User: Which surface of the target does this antibody Fv cover? The target is a helix-turn-helix domain-containing protein from Paenibacillaceae, possibly just one domain of it.

Target: MRYYTLSEVANKLTKASRNMLVTQERVWHWIEKEGLHAERVPDNIRVGTRPYLIAESDLISFLQEKGWNVDLIFPA

Starting Fv: VH: QVQLQQSGAELARPGASVKLSCKATGYTDTDLEIQWVKQRPGQGMEWIGAILPETGKTRYTQKFKGKATLTADKSSSTAFMQLRSLASEDSAVYYCARPNDPVLLYNMDYWGQGTTLTVSS VL: QAVVTQESALTTSPGETVTLTCRSSTGAITDSNIANWVQEKPDHLFTGLIGGTSNRVPGVPARFSGSLIGDKAALTITGAQTEDEAIYFCALFVDGTVVFGGGTKLTVL

Computed backbone of the complex, before any changes:
């Protein structure tokens, strides 16, 4: 199972878009307020500013429910 | 700049079928959804559905399942909508639309000029 | 099915700022939603203005902006012009499909 940091999600979505910037703060808002599932990692494991990882399956499900083009973003 | 050119006006009898077209010209990206919208005089806008030409995947509003069939020909950059079992309530102007940014499927940034369908007895 | 609600009519004057709103019956509109704003002018001329809640379509004048205000999507015209007199629709992706609002007729006097 592929996992992503908040930064990796933000960068992936920004690179997939033509003219949209997706920030780590927007991804955090999705986790905190919008139901994007993320796994907290132990504090002794550094994964950027926030200690969370997002499973690819959870990210795909979330984005698909929100009308994102998951086939474009996550090609086979 | 992307342009969406729709087929010309249609006059049909009740019970017939019609196939409308929407051709994208200018710069086009792969994996861009073509969406279809119905507008009747004095009524609101109704989203019919969308097709992703690259894969042929479709989505429909429940009301239009069985009424509308969306297809696409990727090589000609043309999407089609077939309406079957025509009745007077199918008389409307039909639009196609597409997003500017392929990452968001349901934006309607660019619009065709519309095709008027008249169903008369 | 979700219902999307807009003001039926608004009146403004040239140079004024006016805000049109769009509300969903299914709950608050958030930055993860896809809200579209589309302008209809006479003879069925449709022009996309805003997609993805706040992303201005290329070529749309800068006086048009999209945002969230409370639990609603909003279209703001900063310094309205007489040619902005039109019907404005919002459309939302809800429950797997797109739902249009009833449209707001904007009069500029």
């Amino acid at each position: 199972m592929r996992y992503y940091t908040l930064s990796e999600v933000a960068n992936k979505l920004t690179k997939a878009s033509r003219n949209m910037l997706v920030t780590q703060e927007r991804v955090w808002h999705w986790i905190e307020k919008e139901g994007l599932h993320a796994e907290r990692v132990p504090d002794n494991i550094r994964v950027g500013t926030r200690p969370y990882l997002i499973a690819e399956s959870d990210l795909i499900s979330f984005l698909q429910e929100k009308g994102w083009n998951v086939d474009l973003i996550f090609p086979a | 700049q992307v342009q969406l050119q729709q087929s010309g006006a249609e006059l049909a009898r009740p019970g017939a079928s019609v196939k409308l077209s929407c051709k994208a010209t200018g710069y086009t990206d792969t994996d861009l959804e073509i969406q279809w919208v119905k507008q009747r005089p004095g009524q609101g806008m109704e989203w019919i559905g969308a097709i992703l030409p690259e894969t042929g995947k479709t989505r429909y509003t429940q009301k239009f399942k069985g009424k509308a069939t969306l297809t696409a020909d990727k090589s000609s950059s043309t999407a089609f909508m077939q309406l079957r079992s025509l009745a007077s309530e199918d008389s409307a102007v039909y639009y196609c639309a597409r997003p500017n940014d392929p990452v968001l499927l349901y934006n309607m940034d660019y619009w065709g000029q519309g095709t008027t369908l008249t169903v008369s007895s | 099915q979700a219902v999307v609600t807009q003001e039926s009519a608004l009146t403004t004057s040239p140079g004024e700022t006016v805000t049109l709103t769009c509300r969903s019956s299914t709950g608050a509109i958030t930055d993860s939603n896809i809200a579209n704003w589309v302008q209809e002018k006479p003879d069925h001329l449709f022009t996309g203005l805003i997609g993805g809640t706040s992303n201005r379509v290329p070529g749309v004048p800068a006086r048009f902006s999209g945002s969230l205000i409370g639990d609603k999507a909003a279209l703001t015209i900063t310094g309205a012009q007489t040619e902005d007199e039109a019907i404005y629709f919002c459309a939302l992706f809800v429950d797997g499909t797109v739902v249009f609002g009833g449209g707001t007729k904007l009069t500029v006097l």

Advisor: It covers two loops, around R18 and G67 to N69, and parts of the nearby helices. Every structure and binding effect here is computed rather than measured. H: and L: mark the binder's heavy and light chains, target residues have no prefix, and numbering runs sequentially along each chain.

User: What does L:S32F do?

Advisor: L:S32, in CDR-L1, hydrogen-bonds to E34 and K66. The mutant scores below the starting design, which is kept. The ring lies against E34, F62, E65 and K66, but both hydrogen bonds go and L:F93 loses its contacts. The added bulk probably fails to repay those losses.

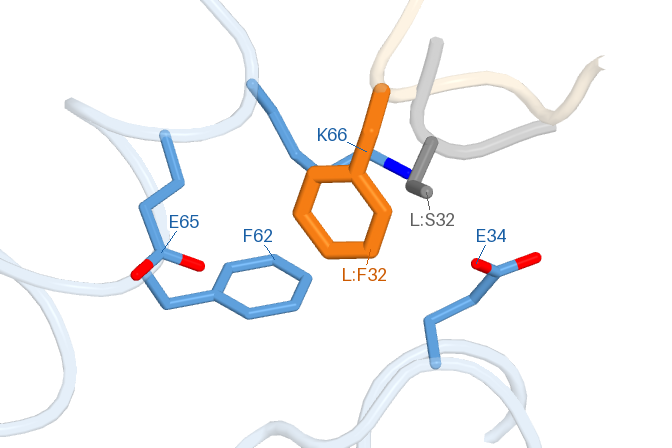
L:S32F beside E34, F62, E65 and K66, with the old side chain overlaid in gray, the new one orange and target residues blue. Each close-up shows one of several predicted models, with close polar atoms joined by dashes; the discussion ignores those that don't recur across predictions.

User: And H:P53L with H:N100Y?

Advisor: H:P53 in CDR-H2 has no lasting target contact, while H:N100 in CDR-H3 bonds to R18 through its backbone. The pair is a predicted gain and becomes the best design so far. H:Y100 keeps that bond and rests against R18 and N19, whereas H:L53 stays off the target. The tyrosine's packing is a plausible cause, though neither swap is tested alone.

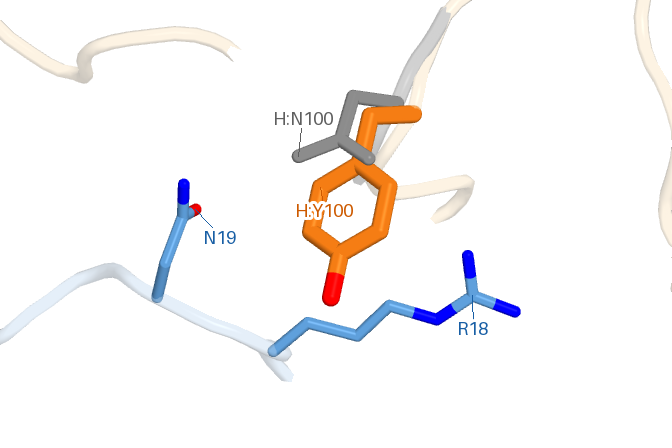
H:N100Y with target residues R18 and N19.

User: What about H:V103A plus L:T30A?

Advisor: H:V103 in CDR-H3 nestles among A16, S17, W68, L72 and I73, and L:T30 in CDR-L1 only grazes E34. Predicted binding is far weaker, so both swaps are dropped. The pose shifts, H:A103 loses S17, L72 and I73, and contacts with M20 and R26 disappear elsewhere. An underfilled hydrophobic patch may be responsible, but this mutant cannot separate the swaps.

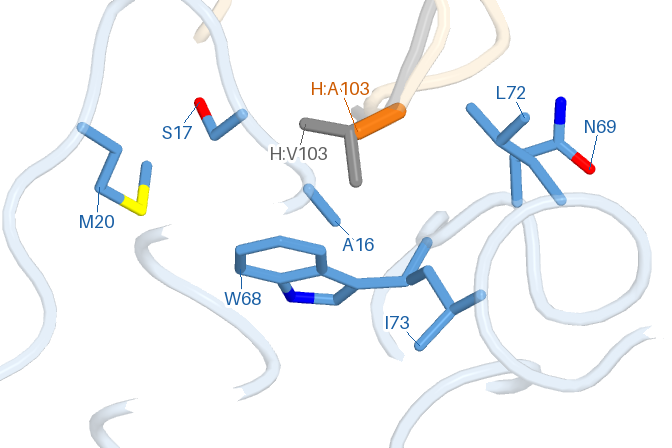
H:V103A among A16, S17, M20, W68, N69, L72 and I73.

User: How does H:D101F with L:I34V fare?

Advisor: H:D101 in CDR-H3 touches S17 and R18 and hydrogen-bonds to the R18 backbone, while L:I34 in CDR-L1 meets G67. This mutant scores far below the best design so far and is set aside. It has no reliably modelled pose, so contacts cannot explain the result. Chemically, phenylalanine cannot supply the aspartate's hydrogen bond, and valine has less reach than isoleucine.

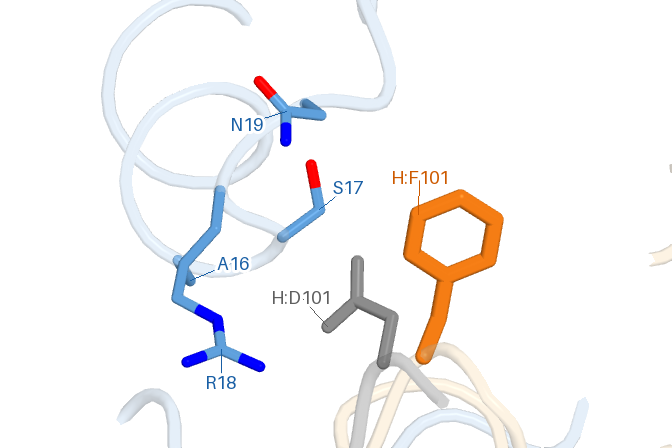
H:D101F with A16, S17, R18 and N19.

User: What happens with H:V103A alone?

Advisor: Besides filling its largely hydrophobic patch, the valine pairs backbone to backbone with N69. The swap is expected to reduce affinity, so valine stays. Alanine retains A16, W68 and the N69 bond but no longer reaches S17, L72 or I73, suggesting that the valine's branches provide useful packing.

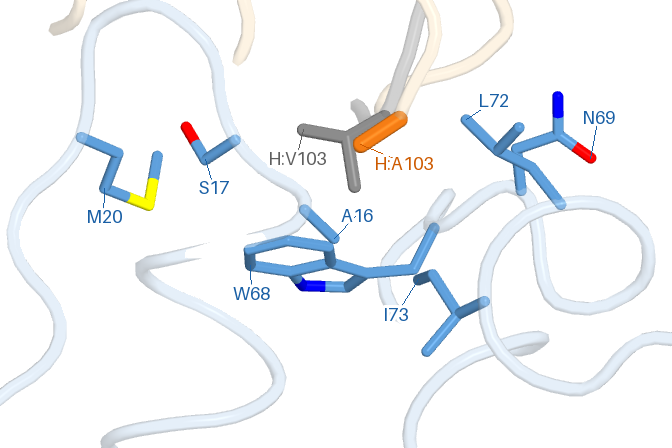
H:V103A shown with A16, S17, W68, N69, L72 and I73.

User: And H:L105P together with L:N33D?

Advisor: H:L105 in CDR-H3 lies along G67, W68 and N69, with a backbone bond to G67. L:N33 in CDR-L1 makes no consistent contact. Together the swaps are expected to help, and both join the best design so far. Proline gives up the G67 bond but stays against W68 and N69, L:D33 forms a salt bridge with K66, and L:S32 gains W30 and F62. The charge pairing, a stiffer loop or both could account for the gain.

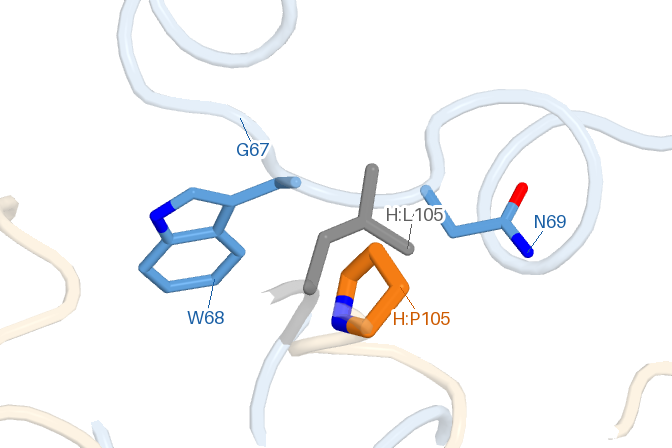
H:L105P alongside G67, W68 and N69.

User: What comes of L:D31E with L:F93Q?

Advisor: L:D31 in CDR-L1 makes a salt bridge with R26 and a hydrogen bond to W30. L:F93 in CDR-L3 covers K66 and G67. The result is a large predicted loss, and neither swap is kept. Glutamate preserves the bridge and the W30 bond, while glutamine touches G67 but not K66. Losing the ring may matter, although the longer acid could contribute too.

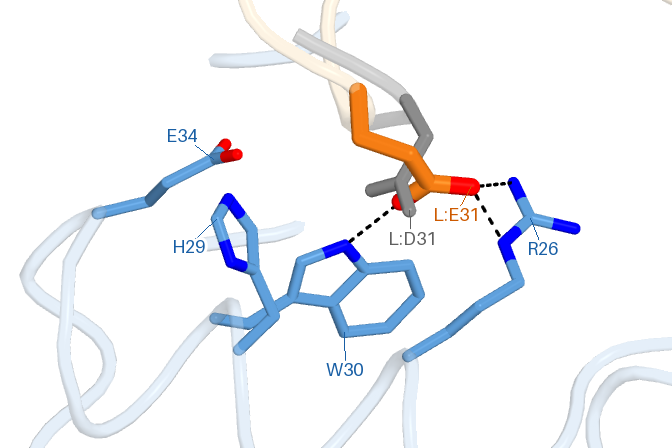
L:D31E with R26, H29, W30 and E34.

User: What about L:F93E on its own?

Advisor: This replaces the ring over K66 and G67 with an acid. It is expected to hurt badly, so phenylalanine remains. Glutamate merely brushes E65, K66 and G67, forming no salt bridge with the lysine. This spot seems to need a broad packing surface.

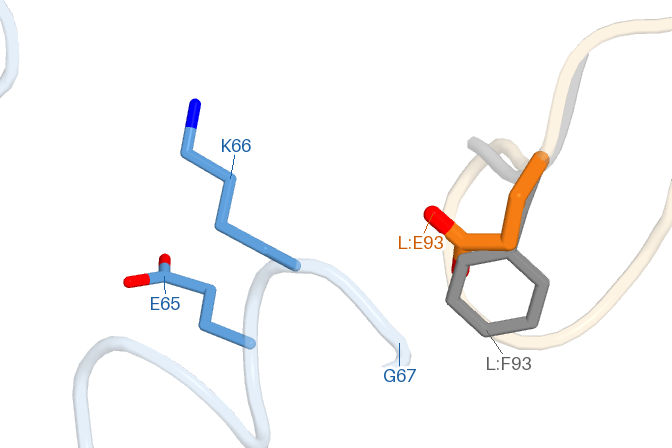
L:F93E next to E65, K66 and G67.

User: How about H:P102T and L:F93Y?

Advisor: H:P102 in CDR-H3 sits against R18 and L72, and L:F93 against K66 and G67. Predicted binding is much weaker, and the pair is discarded. Tyrosine keeps the ring's contacts, but threonine only skims N69 and L72, and neighbouring H:V103 loses W68. That hints at a role for proline in shaping the loop, without isolating it.

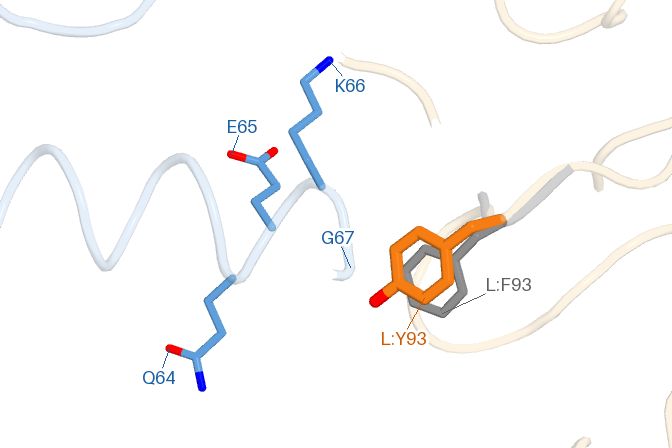
L:F93Y with Q64, E65, K66 and G67.

User: What does L:T30A do by itself?

Advisor: In the best design so far, L:T30 touches E34 and hydrogen-bonds to it. The mutant scores above that design, so the swap is carried forward. Alanine still touches E34, and the backbones of L:D31 and L:S32 now bond to that glutamate, though L:D31 loses some contact with R26. A smaller side chain may let the loop settle around E34. The earlier predicted loss with H:V103A arose in a different background, so the benefit may depend on context.

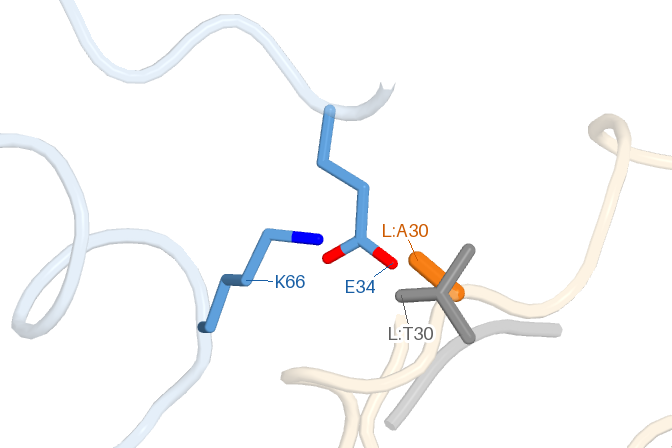
L:T30A with E34 and K66.

User: And H:V103K combined with H:P105L?

Advisor: H:V103 contacts A16, W68, L72 and I73, and H:P105 rests on W68 and N69. The combination is expected to reduce affinity sharply and is not adopted. No dependable pose emerges, leaving no contacts to interpret. Burying lysine in a hydrophobic patch is probably costly, but removing the proline may also count.

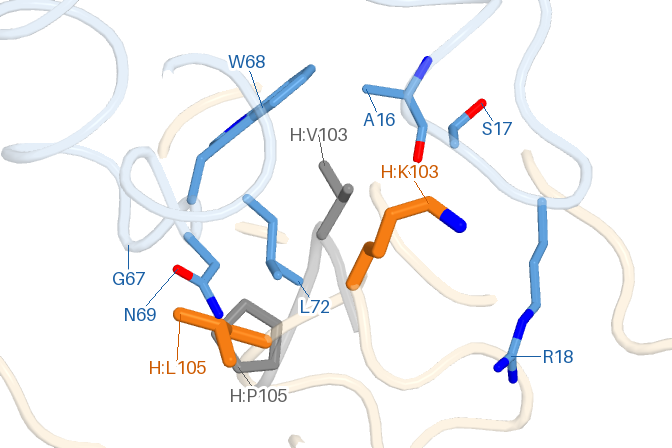
H:V103K and H:P105L laid onto the earlier design's pose, near A16, S17, R18, G67, W68, N69 and L72.

User: What about L:D31W with L:S32V?

Advisor: L:D31 pairs with R26 and bonds to W30, while the L:S32 hydroxyl bonds to E34 and K66. The mutant scores far below the best design so far, which stands. Tryptophan keeps only a backbone bond to E34, and valine contacts W30, F62, K66 and W68 without hydrogen bonding. Dismantling this polar network is the likely cause, with each swap's share unknown.

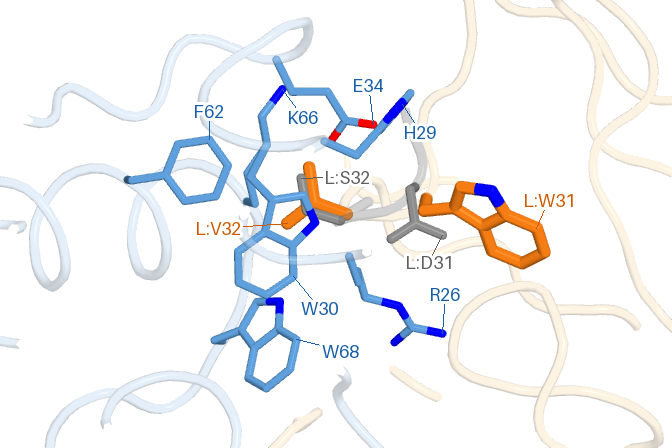
L:D31W and L:S32V amid R26, H29, W30, E34, F62, K66 and W68.

User: How does L:T53N fare?

Advisor: L:T53 in CDR-L2 makes only glancing contact with R26. Predicted binding is essentially unchanged, and threonine is retained. Asparagine has no persistent target contact, which fits a position at the edge of the interface.

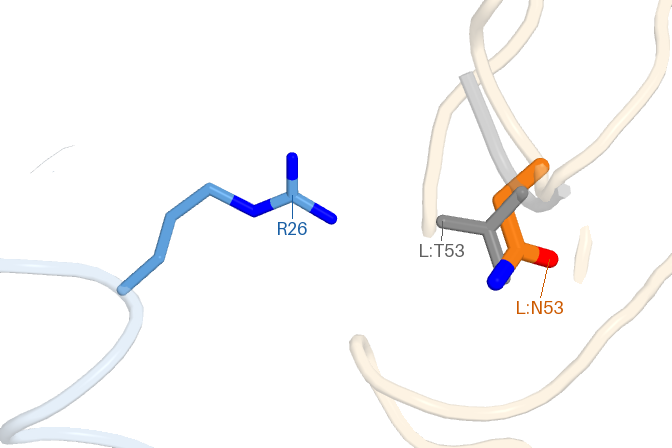
L:T53N with target residue R26.

User: And L:F93Y alone?

Advisor: The swap adds a hydroxyl to the ring covering K66 and G67. It scores about level with the best design so far, so phenylalanine stays. Tyrosine covers the same residues, and either ring appears to serve. This points to H:P102T as the likelier source of the earlier pair's predicted loss, although L:T30A has been added since.

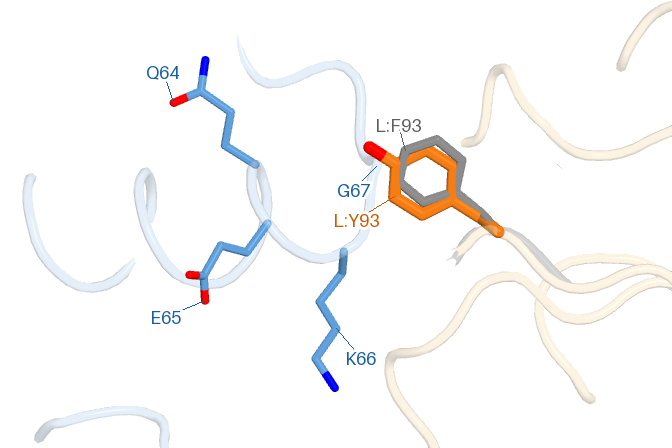
L:F93Y beside Q64, E65, K66 and G67.

User: What does L:F93K do?

Advisor: Here the ring on K66 and G67 gives way to a flexible, positive side chain. A large predicted loss follows, and the swap is rejected. Lysine hardly reaches K66 and leaves G67 altogether. Repulsion from K66 is possible, but glutamate also fares poorly while tyrosine is tolerated, so lost aromatic packing is the more consistent explanation.

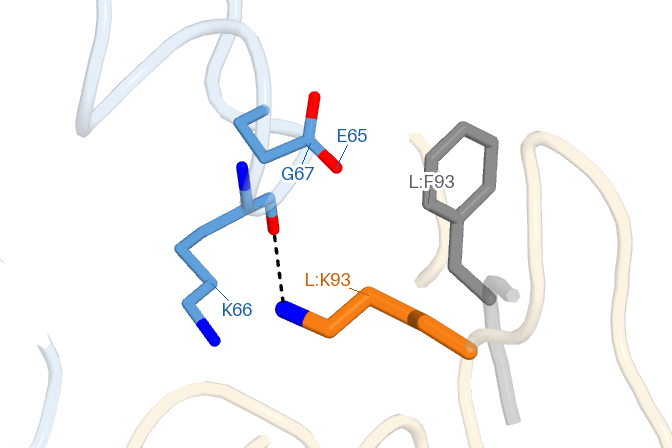
L:F93K with E65, K66 and G67.

User: Which design is best overall?

Advisor: The one carrying H:P53L, H:N100Y, H:L105P, L:T30A and L:N33D. It scores far above the start, and its interface is predicted with confidence.

Final Fv: VH: QVQLQQSGAELARPGASVKLSCKATGYTDTDLEIQWVKQRPGQGMEWIGAILLETGKTRYTQKFKGKATLTADKSSSTAFMQLRSLASEDSAVYYCARPYDPVLPYNMDYWGQGTTLTVSS VL: QAVVTQESALTTSPGETVTLTCRSSTGAIADSDIANWVQEKPDHLFTGLIGGTSNRVPGVPARFSGSLIGDKAALTITGAQTEDEAIYFCALFVDGTVVFGGGTKLTVL

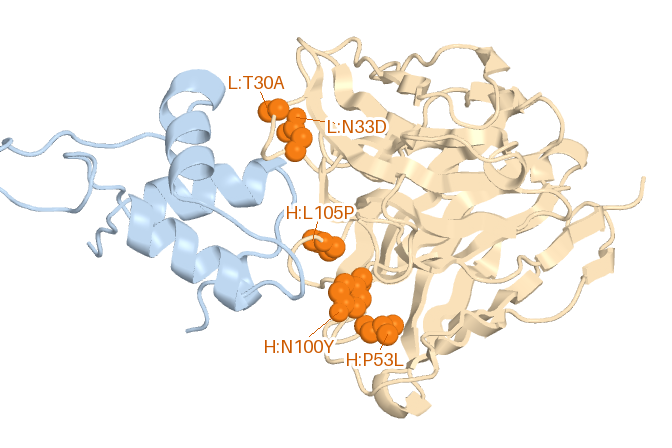
The whole final complex, with the target pale blue, the binder pale orange and side chains that differ from the start as orange spheres.

User: So what does this target want from a binder?

Advisor: The predictions favor a CDR-H3 that spans both target loops, with the branched hydrophobic H:V103 filling the patch formed by A16, W68, L72 and I73. Around it they favor H:Y100, H:D101 and H:P102 along R18, and H:P105 on W68 and N69, though the evidence for those comes from paired swaps.

On the light chain, they favor a small L:A30 by E34, the small hydroxyl-bearing L:S32 bonding to E34 and K66, and an aromatic ring at L:93 over K66 and G67. The acids L:D31 and L:D33 complement R26 and K66, again on paired evidence.

They argue against shrinking H:V103, putting either charge at L:93, or trading the polar contacts of CDR-L1 for hydrophobic bulk. Less certainly, they also disfavor a charge at H:103 and replacing H:D101 or H:P102.